The target is a SWIM-type domain-containing protein from Nitrososphaeria.

Target sequence: MSDNDSELDTLDHGTMEFMRWLVCKDTNSGNSLITVKDYFDNKYVILYDNSIMNNVIVSYRDGLPLCVTCNTDDCGHVGFAICLKQNYDRDDHFVI

Starting nanobody, numbered sequentially along its chain: EVQLVESGGGLVQAGGSLRLSCVASGINLANHLMAWYRQPPGNERDWVATIVNELPVYADSVKGRFTVSRDNAKNTLYLQMNSLEPEDTATYYCWDNDNNIWGQGTLVTVSS

Predicted structure:
Amino acid sequence: MSDNDSELDTLDHGTMEFMRWLVCKDTNSGNSLITVKDYFDNKYVILYDNSIMNNVIVSYRDGLPLCVTCNTDDCGHVGFAICLKQNYDRDDHFVI
Amino acid sequence: EVQLVESGGGLVQAGGSLRLSCVASGINLANHLMAWYRQPPGNERDWVATIVNELPVYADSVKGRFTVSRDNAKNTLYLQMNSLEPEDTATYYCWDNDNNIWGQGTLVTVSS
Repeated sequence: MSDNDSELDTLDHGTMEFMRWLVCKDTNSGNSLITVKDYFDNKYVILYDNSIMNNVIVSYRDGLPLCVTCNTDDCGHVGFAICLKQNYDRDDHFVI
Repeated sequence: EVQLVESGGGLVQAGGSLRLSCVASGINLANHLMAWYRQPPGNERDWVATIVNELPVYADSVKGRFTVSRDNAKNTLYLQMNSLEPEDTATYYCWDNDNNIWGQGTLVTVSS
């Protein structure tokens, strides 16, 4: 996962951005670097990443997340997407 | 056999237009997450555009110039490329995420 020795070693970047997004969503205030535009369970999520000013698509094909936009399974978007799916899986009433 | 076949590539002068097609056989593309990628000579494959649930998403470098679309009746994905620049020179690949299938690619060369 991470070879990073920074303060963020306790949580990966994608998980951190998900938590920030979730707080912003729940309070209708604040800013997060990554926001959720659309989610289709077991298929995809569309994110907007303010650090690159673009939409990002993560595929969940066969339970194996892949960031289509970055063309990798090893980026913060994948981490974010995993957290989002777990949150949906735990909460039948979760909506974006 | 399951295949994706791209066509429509060729040589075009800067400022010109091309329309790429990706025809599927052996699978139905309806509602699939599909994407176009391109590989410039000597470089890595880059993402160009995705269509998912009929919502297109584009790389910044092609926004406003390229349009991805799908015709379910013809089982075909399209990439309309306008205002082409020499930097758009690449082999363009069609990808079906849902089956993890790539086409063979079609070469686009944009001359100055």

All structures and binding effects here are model predictions, and experiments might show otherwise.

## Candidate 1

Q: How does the starting nanobody respond to Asn31Trp in CDR1 and Asn100Lys in CDR3?

A: It is predicted to bind far worse, and cannot be placed reliably on the target. Originally, the backbone of Asn31 hydrogen-bonds to target Lys43, and Asn100 rests against target Arg61. Tryptophan may be too bulky, or lysine may be repelled by the arginine. The starting design remains the incumbent, the best so far.

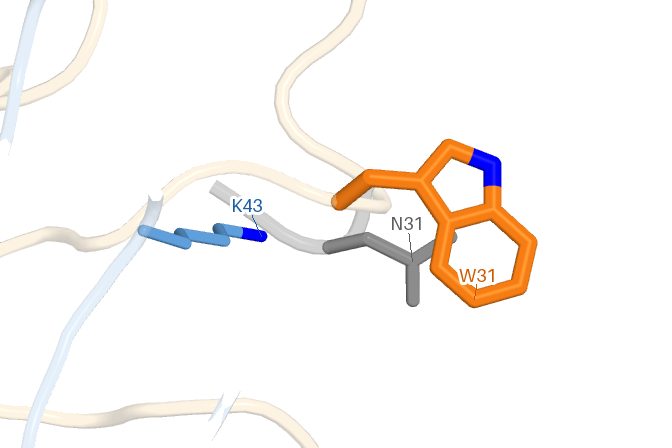
Asn31Trp near target Lys43, laid onto the earlier pose, with the old side chain gray, the new one orange and target residues blue. Only one of the repeated predictions is pictured each time, with dashes for its possible hydrogen bonds; only those that persist from model to model count as bonds in the text.

## Candidate 2

Q: What happens with His32Asn in CDR1 and Asp98Asn in CDR3?

A: The predicted effect is strongly negative, with no dependable binding arrangement. His32 only grazes target Lys43, whereas Asp98 forms a salt bridge with it. Asparagine keeps roughly the shape of aspartate but lacks its charge, making position 98 the likelier cause.

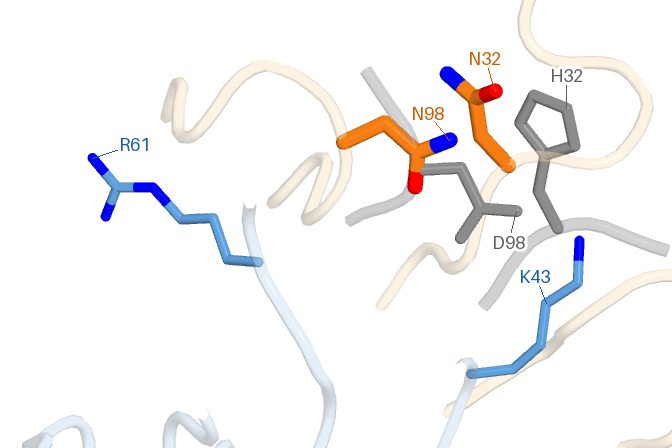
Asp98Asn and His32Asn, with target Lys43 and Arg61.

## Candidate 3

Q: What follows from lengthening two side chains, with Asn31Gln in CDR1 and Val52Leu in CDR2?

A: This is a much poorer predicted binder, and its position on the target is uncertain. In the incumbent, Asn31 reaches target Lys43 through its backbone, and Val52 lies against target Tyr44. Both substitutions conserve chemistry, so a change in size or shape may be responsible.

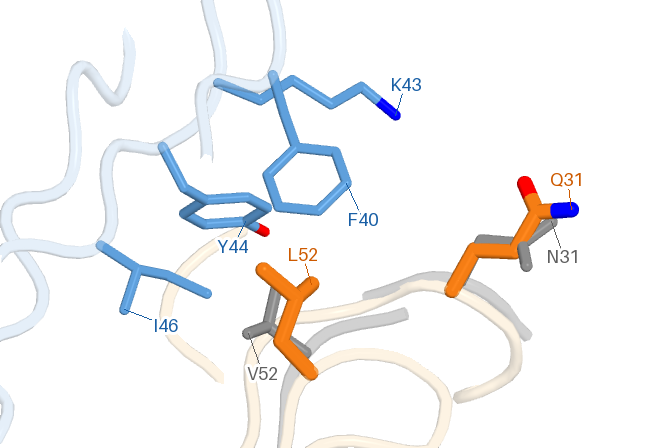
Val52Leu and Asn31Gln, with target Phe40, Lys43, Tyr44 and Ile46.

## Candidate 4

Q: How does Asp98Asn fare alongside Val57Ile in CDR2?

A: The candidate scores far below the incumbent, and the model finds no convincing complex. The binder's Val57 sits against the target's Asn55 and Ile57, and isoleucine would preserve its nonpolar character. As in candidate 2, the charge that pairs with target Lys43 is gone, which adds to the suspicion on Asp98Asn.

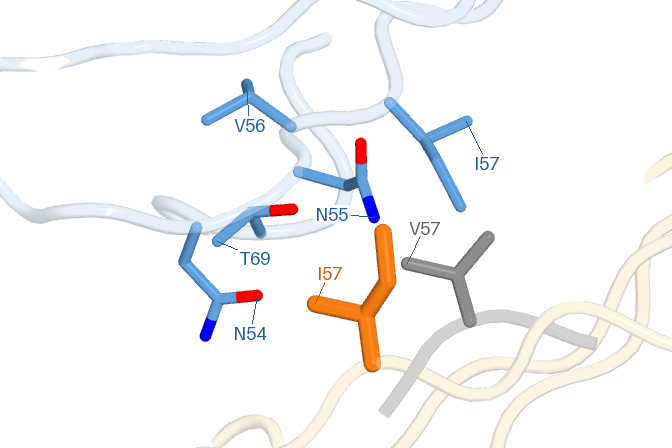
Val57Ile, with target Asn54, Asn55, Val56, Ile57 and Thr69.

## Candidate 5

Q: What does extra nonpolar bulk do, with Ala35Phe in CDR1 and Val52Ile in CDR2?

A: The design is predicted to bind worse. Phe35 presses against target Val68, which alanine hardly reached, and Ile52 extends the contact with target Tyr44 to Ile46 and Ile57. Binder Trp47 also reaches Val68, and binder Asn53 hydrogen-bonds to target Asp38 and Tyr44.

However, framework Tyr37 loses its hydrogen bond to the Val68 backbone and its contact with target Asn71, while binder Trp95 leaves target Leu66. The added bulk may displace interactions worth more than those it creates.

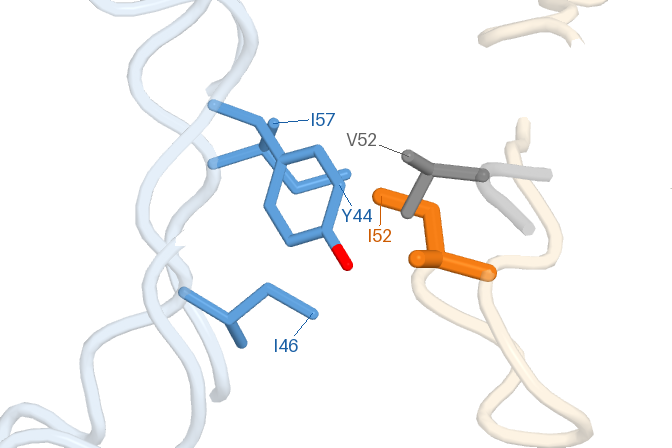
Val52Ile, with target Tyr44, Ile46 and Ile57.

## Candidate 6

Q: What if CDR2 takes Thr50Asn and Asn53Ile?

A: Predicted binding is far worse, with no well-defined placement. Thr50 lies against target Ile57, and Asn53 just brushes target Tyr44. Asparagine lacks threonine's methyl group and may suit the nonpolar Ile57 less well, though the two substitutions cannot be separated.

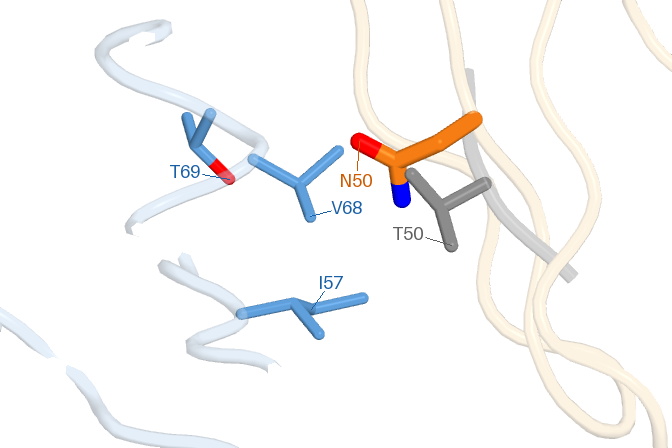
Thr50Asn, with target Ile57, Val68 and Thr69.

## Candidate 7

Q: How do Asn97Arg and Asp98His, neighbors in CDR3, affect the design?

A: They give a far poorer predicted binder that the model cannot dock with confidence. Asn97 hydrogen-bonds to target Ser59 and, through a backbone contact, to Arg61, while Asp98 pairs with target Lys43. Adding a positive charge and removing a negative one probably suits this basic patch badly.

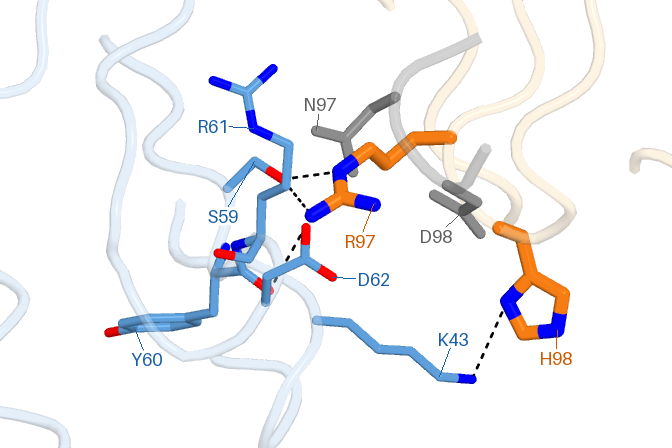
Asn97Arg and Asp98His, with target Lys43, Ser59, Tyr60, Arg61 and Asp62.

## Candidate 8

Q: What comes of Asn53Arg and Val57Phe, both in CDR2?

A: The predicted effect is positive, and this candidate becomes the incumbent. Where Asn53 only skimmed target Tyr44, Arg53 hydrogen-bonds to it and forms a salt bridge with target Asp38. Phe57 keeps valine's contacts with target Asn55 and Ile57 and also reaches Ile46, plausibly covering more nonpolar surface.

Elsewhere, binder Trp47 gains contact with target Ile57 and Val68, and binder Asp60 hydrogen-bonds to target Asn54. Either substitution could account for the gain, and both are carried forward.

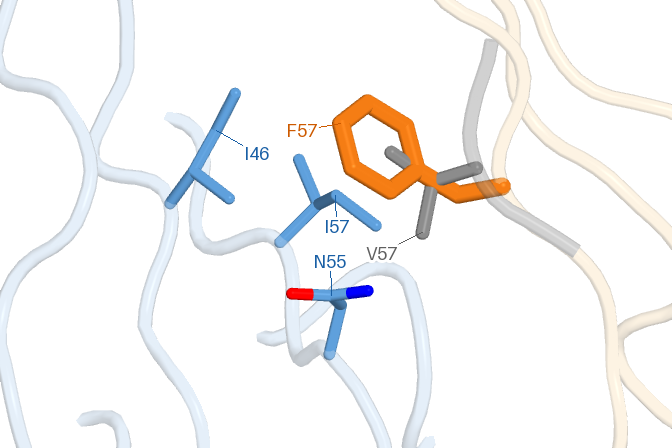
Val57Phe, with target Ile46, Asn55 and Ile57.

## Candidate 9

Q: What do the aromatic substitutions Thr50Tyr in CDR2 and Asn97Trp in CDR3 do?

A: The result scores far below the new incumbent and has no trustworthy bound structure. Thr50 was in contact with target Ile57, and Asn97 hydrogen-bonded to target Ser59 and Arg61. Large rings may not fit at these sites, and tryptophan cannot reproduce the hydrogen bonding of a compact amide.

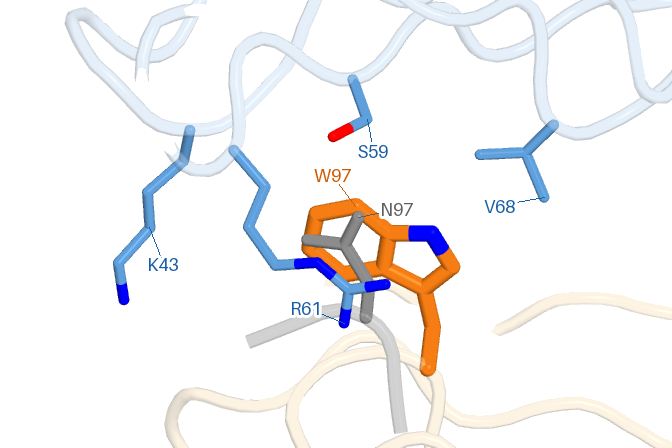
Asn97Trp, with target Lys43, Ser59, Arg61 and Val68.

## Candidate 10

Q: What happens when Phe57Glu in CDR2 is combined with Asp98Tyr in CDR3?

A: The predicted effect is severely negative, leaving the binding geometry unresolved. Phe57 covered target Ile46, Asn55 and Ile57, a largely nonpolar surface where a carboxylate would probably be costly to bury. Tyrosine at 98 also gives up the salt bridge to target Lys43.

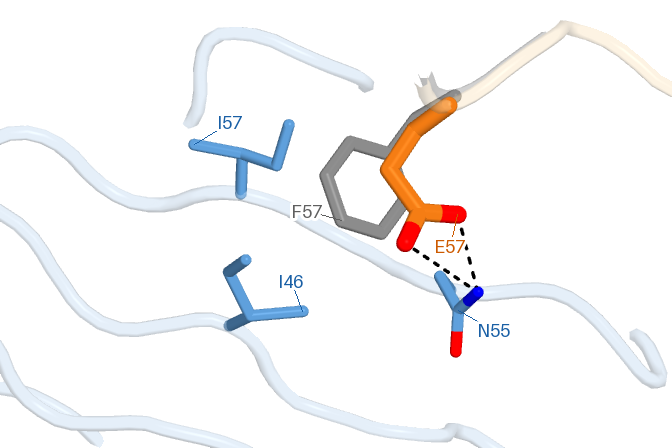
Phe57Glu, with target Ile46, Asn55 and Ile57.

## Candidate 11

Q: How does His32Asn in CDR1 fare with Leu55Lys in CDR2?

A: This is a better predicted binder, and it takes over as the incumbent with both substitutions. Position 32 makes no lasting target contact before or after. Leu55 had none either, but Lys55 forms a salt bridge with target Asp38, and binder Leu33 now meets target Val68.

The charge pair is a tempting explanation, although an indirect effect of Asn32 is possible. That Asn32 is tolerated here points again to Asp98Asn in candidate 2.

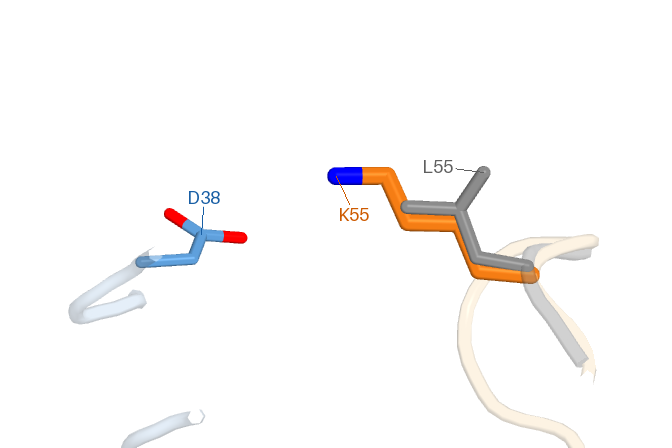
Leu55Lys, with target Asp38.

## Candidate 12

Q: What is the effect of Ala59Asp in CDR2 with Asn100Ser in CDR3?

A: The design is predicted to bind much worse than the incumbent. Asp59, like alanine, scarcely reaches target Asn54. Ser100 keeps the contact with target Arg61 and adds a hydrogen bond, and binder Thr50 gains contact with target Ile57.

Yet binder Asn97 loses a hydrogen bond to Arg61, and Trp95 comes away from target Leu66 and Val68. CDR3 may be sitting less well, or the unpaired charge at 59 may carry a cost.

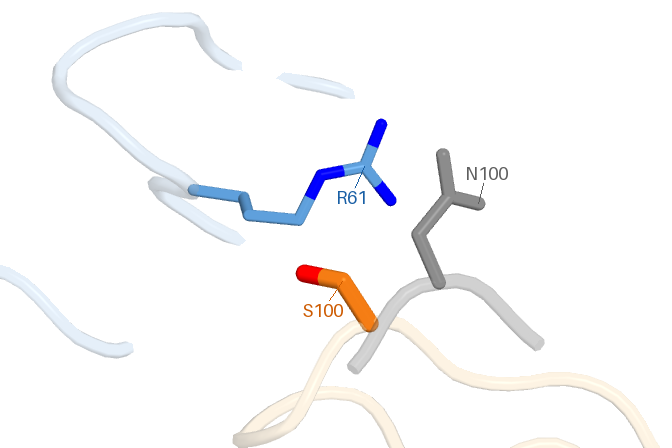
Asn100Ser, with target Arg61.

## Candidate 13

Q: What if CDR2 is trimmed with Val52Gly and Phe57Ala?

A: The candidate scores far below the incumbent, and no reliable complex emerges. Val52 lay against target Tyr44, and Phe57 against target Ile46, Asn55 and Ile57. Removing so much side chain probably leaves this surface uncovered, and glycine may also loosen the loop.

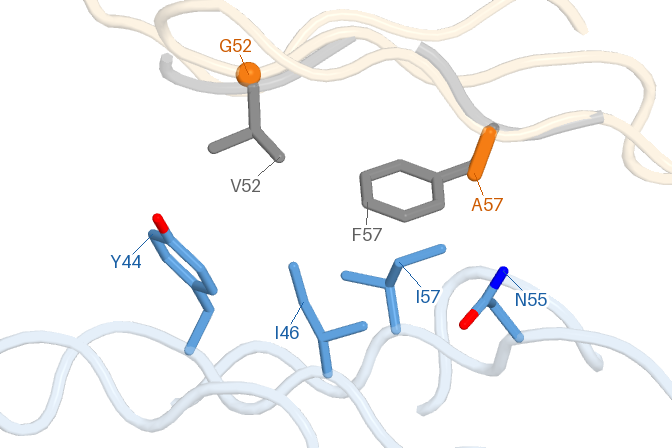
Phe57Ala and Val52Gly, laid onto the earlier pose, with target Tyr44, Ile46, Asn55 and Ile57.

## Candidate 14

Q: How does Asn100Ser do when its partner is Phe57Ile?

A: Predicted binding is far worse. The binder's Ile57 touches the same target residues as phenylalanine, and Ser100 hydrogen-bonds to target Arg61 where asparagine rested against it. Binder Asn97 loses a hydrogen bond to Arg61, and framework Lys63 loses its bond to target Asn54. Ser100 is suspect because candidate 12 shares it, but isoleucine may also fit less snugly than the ring.

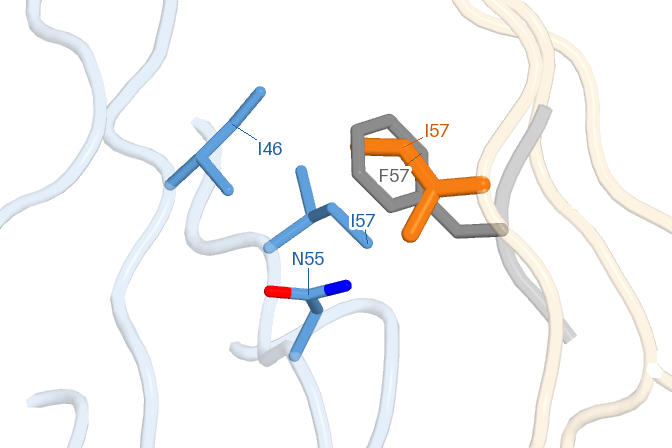
Phe57Ile, with target Ile46, Asn55 and Ile57.

## Candidate 15

Q: What do Tyr58Trp in CDR2 and Asn100Gln in CDR3 bring?

A: Their predicted effect is negative. Position 58 keeps its backbone hydrogen bond to target Asn54, Gln100 still lies against target Arg61, and binder Thr50 gains contact with target Ile57. However, Trp95 parts from target Leu66 and Val68, and Asn97 loses its backbone hydrogen bond to Arg61. The resemblance to candidate 12 suggests that Asn100 helps position CDR3.

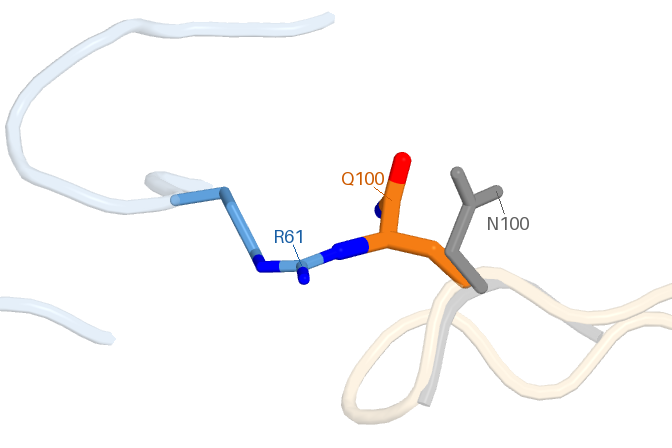
Asn100Gln, with target Arg61.

## Candidate 16

Q: What follows from Arg53Pro and Phe57Met in CDR2?

A: The pair makes a poorer predicted binder. In this incumbent, Arg53 only brushes target Phe40 and Tyr44, and proline still grazes Tyr44. Met57 retains the contacts with target Ile46, Asn55 and Ile57, and binder Leu33 also reaches that isoleucine at 57. The contacts do not explain the decline; proline may strain the loop, or flexible methionine may fit less firmly than phenylalanine.

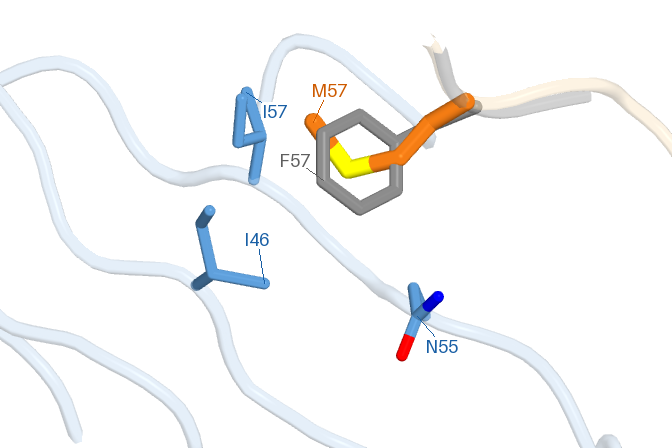
Phe57Met, with target Ile46, Asn55 and Ile57.

## Candidate 17

Q: How do Arg53Ser in CDR2 and Trp95Tyr in CDR3 compare with the incumbent?

A: The candidate scores about level, and the incumbent stays. Ser53 hydrogen-bonds to target Tyr44, which arginine only skimmed. Tyr95 trades tryptophan's contacts with target Leu66 and Val68 for a hydrogen bond to target Arg61. Binder Asn97 loses a bond to Arg61, while the Asn31 backbone gains one to target Lys43.

Gains and losses may cancel. Evidently, losing the Trp95 contacts need not lower predicted binding, so that loss may not explain the earlier declines by itself.

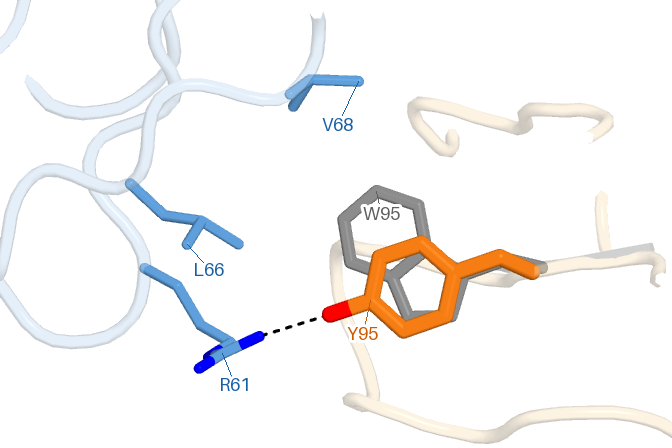
Trp95Tyr, with target Arg61, Leu66 and Val68.

## Candidate 18

Q: What happens when Arg53Asn and Lys55Leu restore two starting residues in CDR2?

A: Predicted binding is essentially unchanged, and the incumbent is kept. Asn53, like arginine, makes only glancing contact with target Tyr44, while Leu55 gives up the salt bridge to target Asp38. That charge pair therefore seems dispensable. This candidate differs from the start only by His32Asn and Val57Phe, suggesting that these together can supply most of the gain.

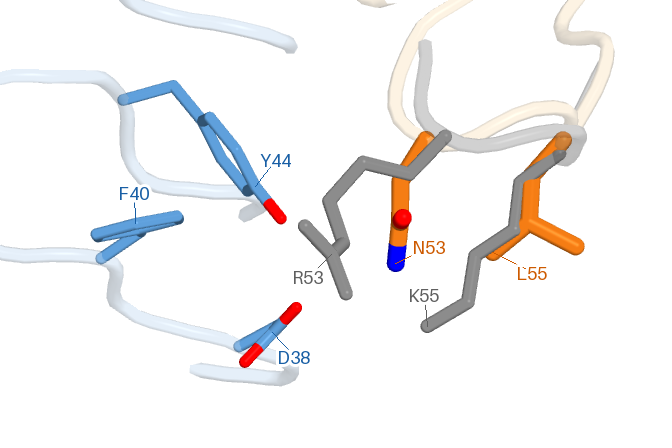
Arg53Asn and Lys55Leu, with target Asp38, Phe40 and Tyr44.

## What the predictions favor

The best design is candidate 11, carrying His32Asn, Asn53Arg, Leu55Lys and Val57Phe. It is predicted to bind far better than the start, with a confidently modelled interface.

Final sequence: EVQLVESGGGLVQAGGSLRLSCVASGINLANNLMAWYRQPPGNERDWVATIVREKPFYADSVKGRFTVSRDNAKNTLYLQMNSLEPEDTATYYCWDNDNNIWGQGTLVTVSS

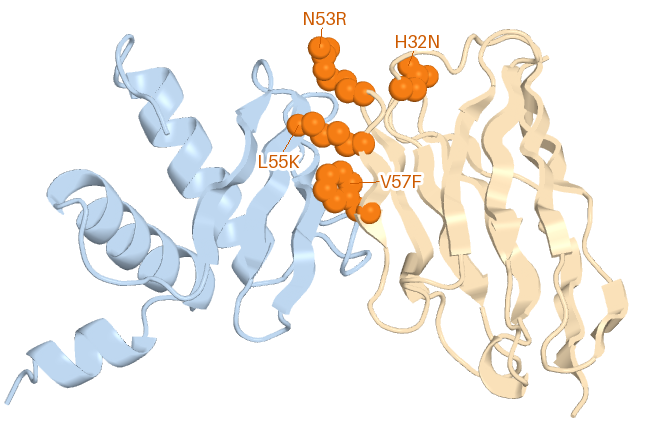
The final complex, with the target pale blue, the binder pale orange and the side chains that differ from the start as orange spheres.

Because substitutions came in pairs, preferences at single positions are inferences. The predictions favor nonpolar cover for the target's strands: phenylalanine at binder position 57 over target Ile46, Asn55 and Ile57, and valine at 52 against target Tyr44. Binder Leu33, Tyr37, Trp47 and Trp95 gather around target Val68, though tyrosine can serve at 95 alongside Ser53. Binder Lys63 and the Tyr58 backbone hydrogen-bond to target Asn54.

Near target Ser59 and Arg61, the predictions favor compact, neutral asparagines at binder positions 97 and 100. They also favor keeping Asp98: every candidate replacing it is a far poorer predicted binder, although its salt bridge to target Lys43 is not among the final design's contacts. Asn32 is worth keeping despite making no steady contact, while positive charges at 53 and 55 appear optional.

The substitutions to avoid are those that shrink or charge position 57, put positive charge beside target Arg61, or add bulk at 31, 35, 50, 52 or 97.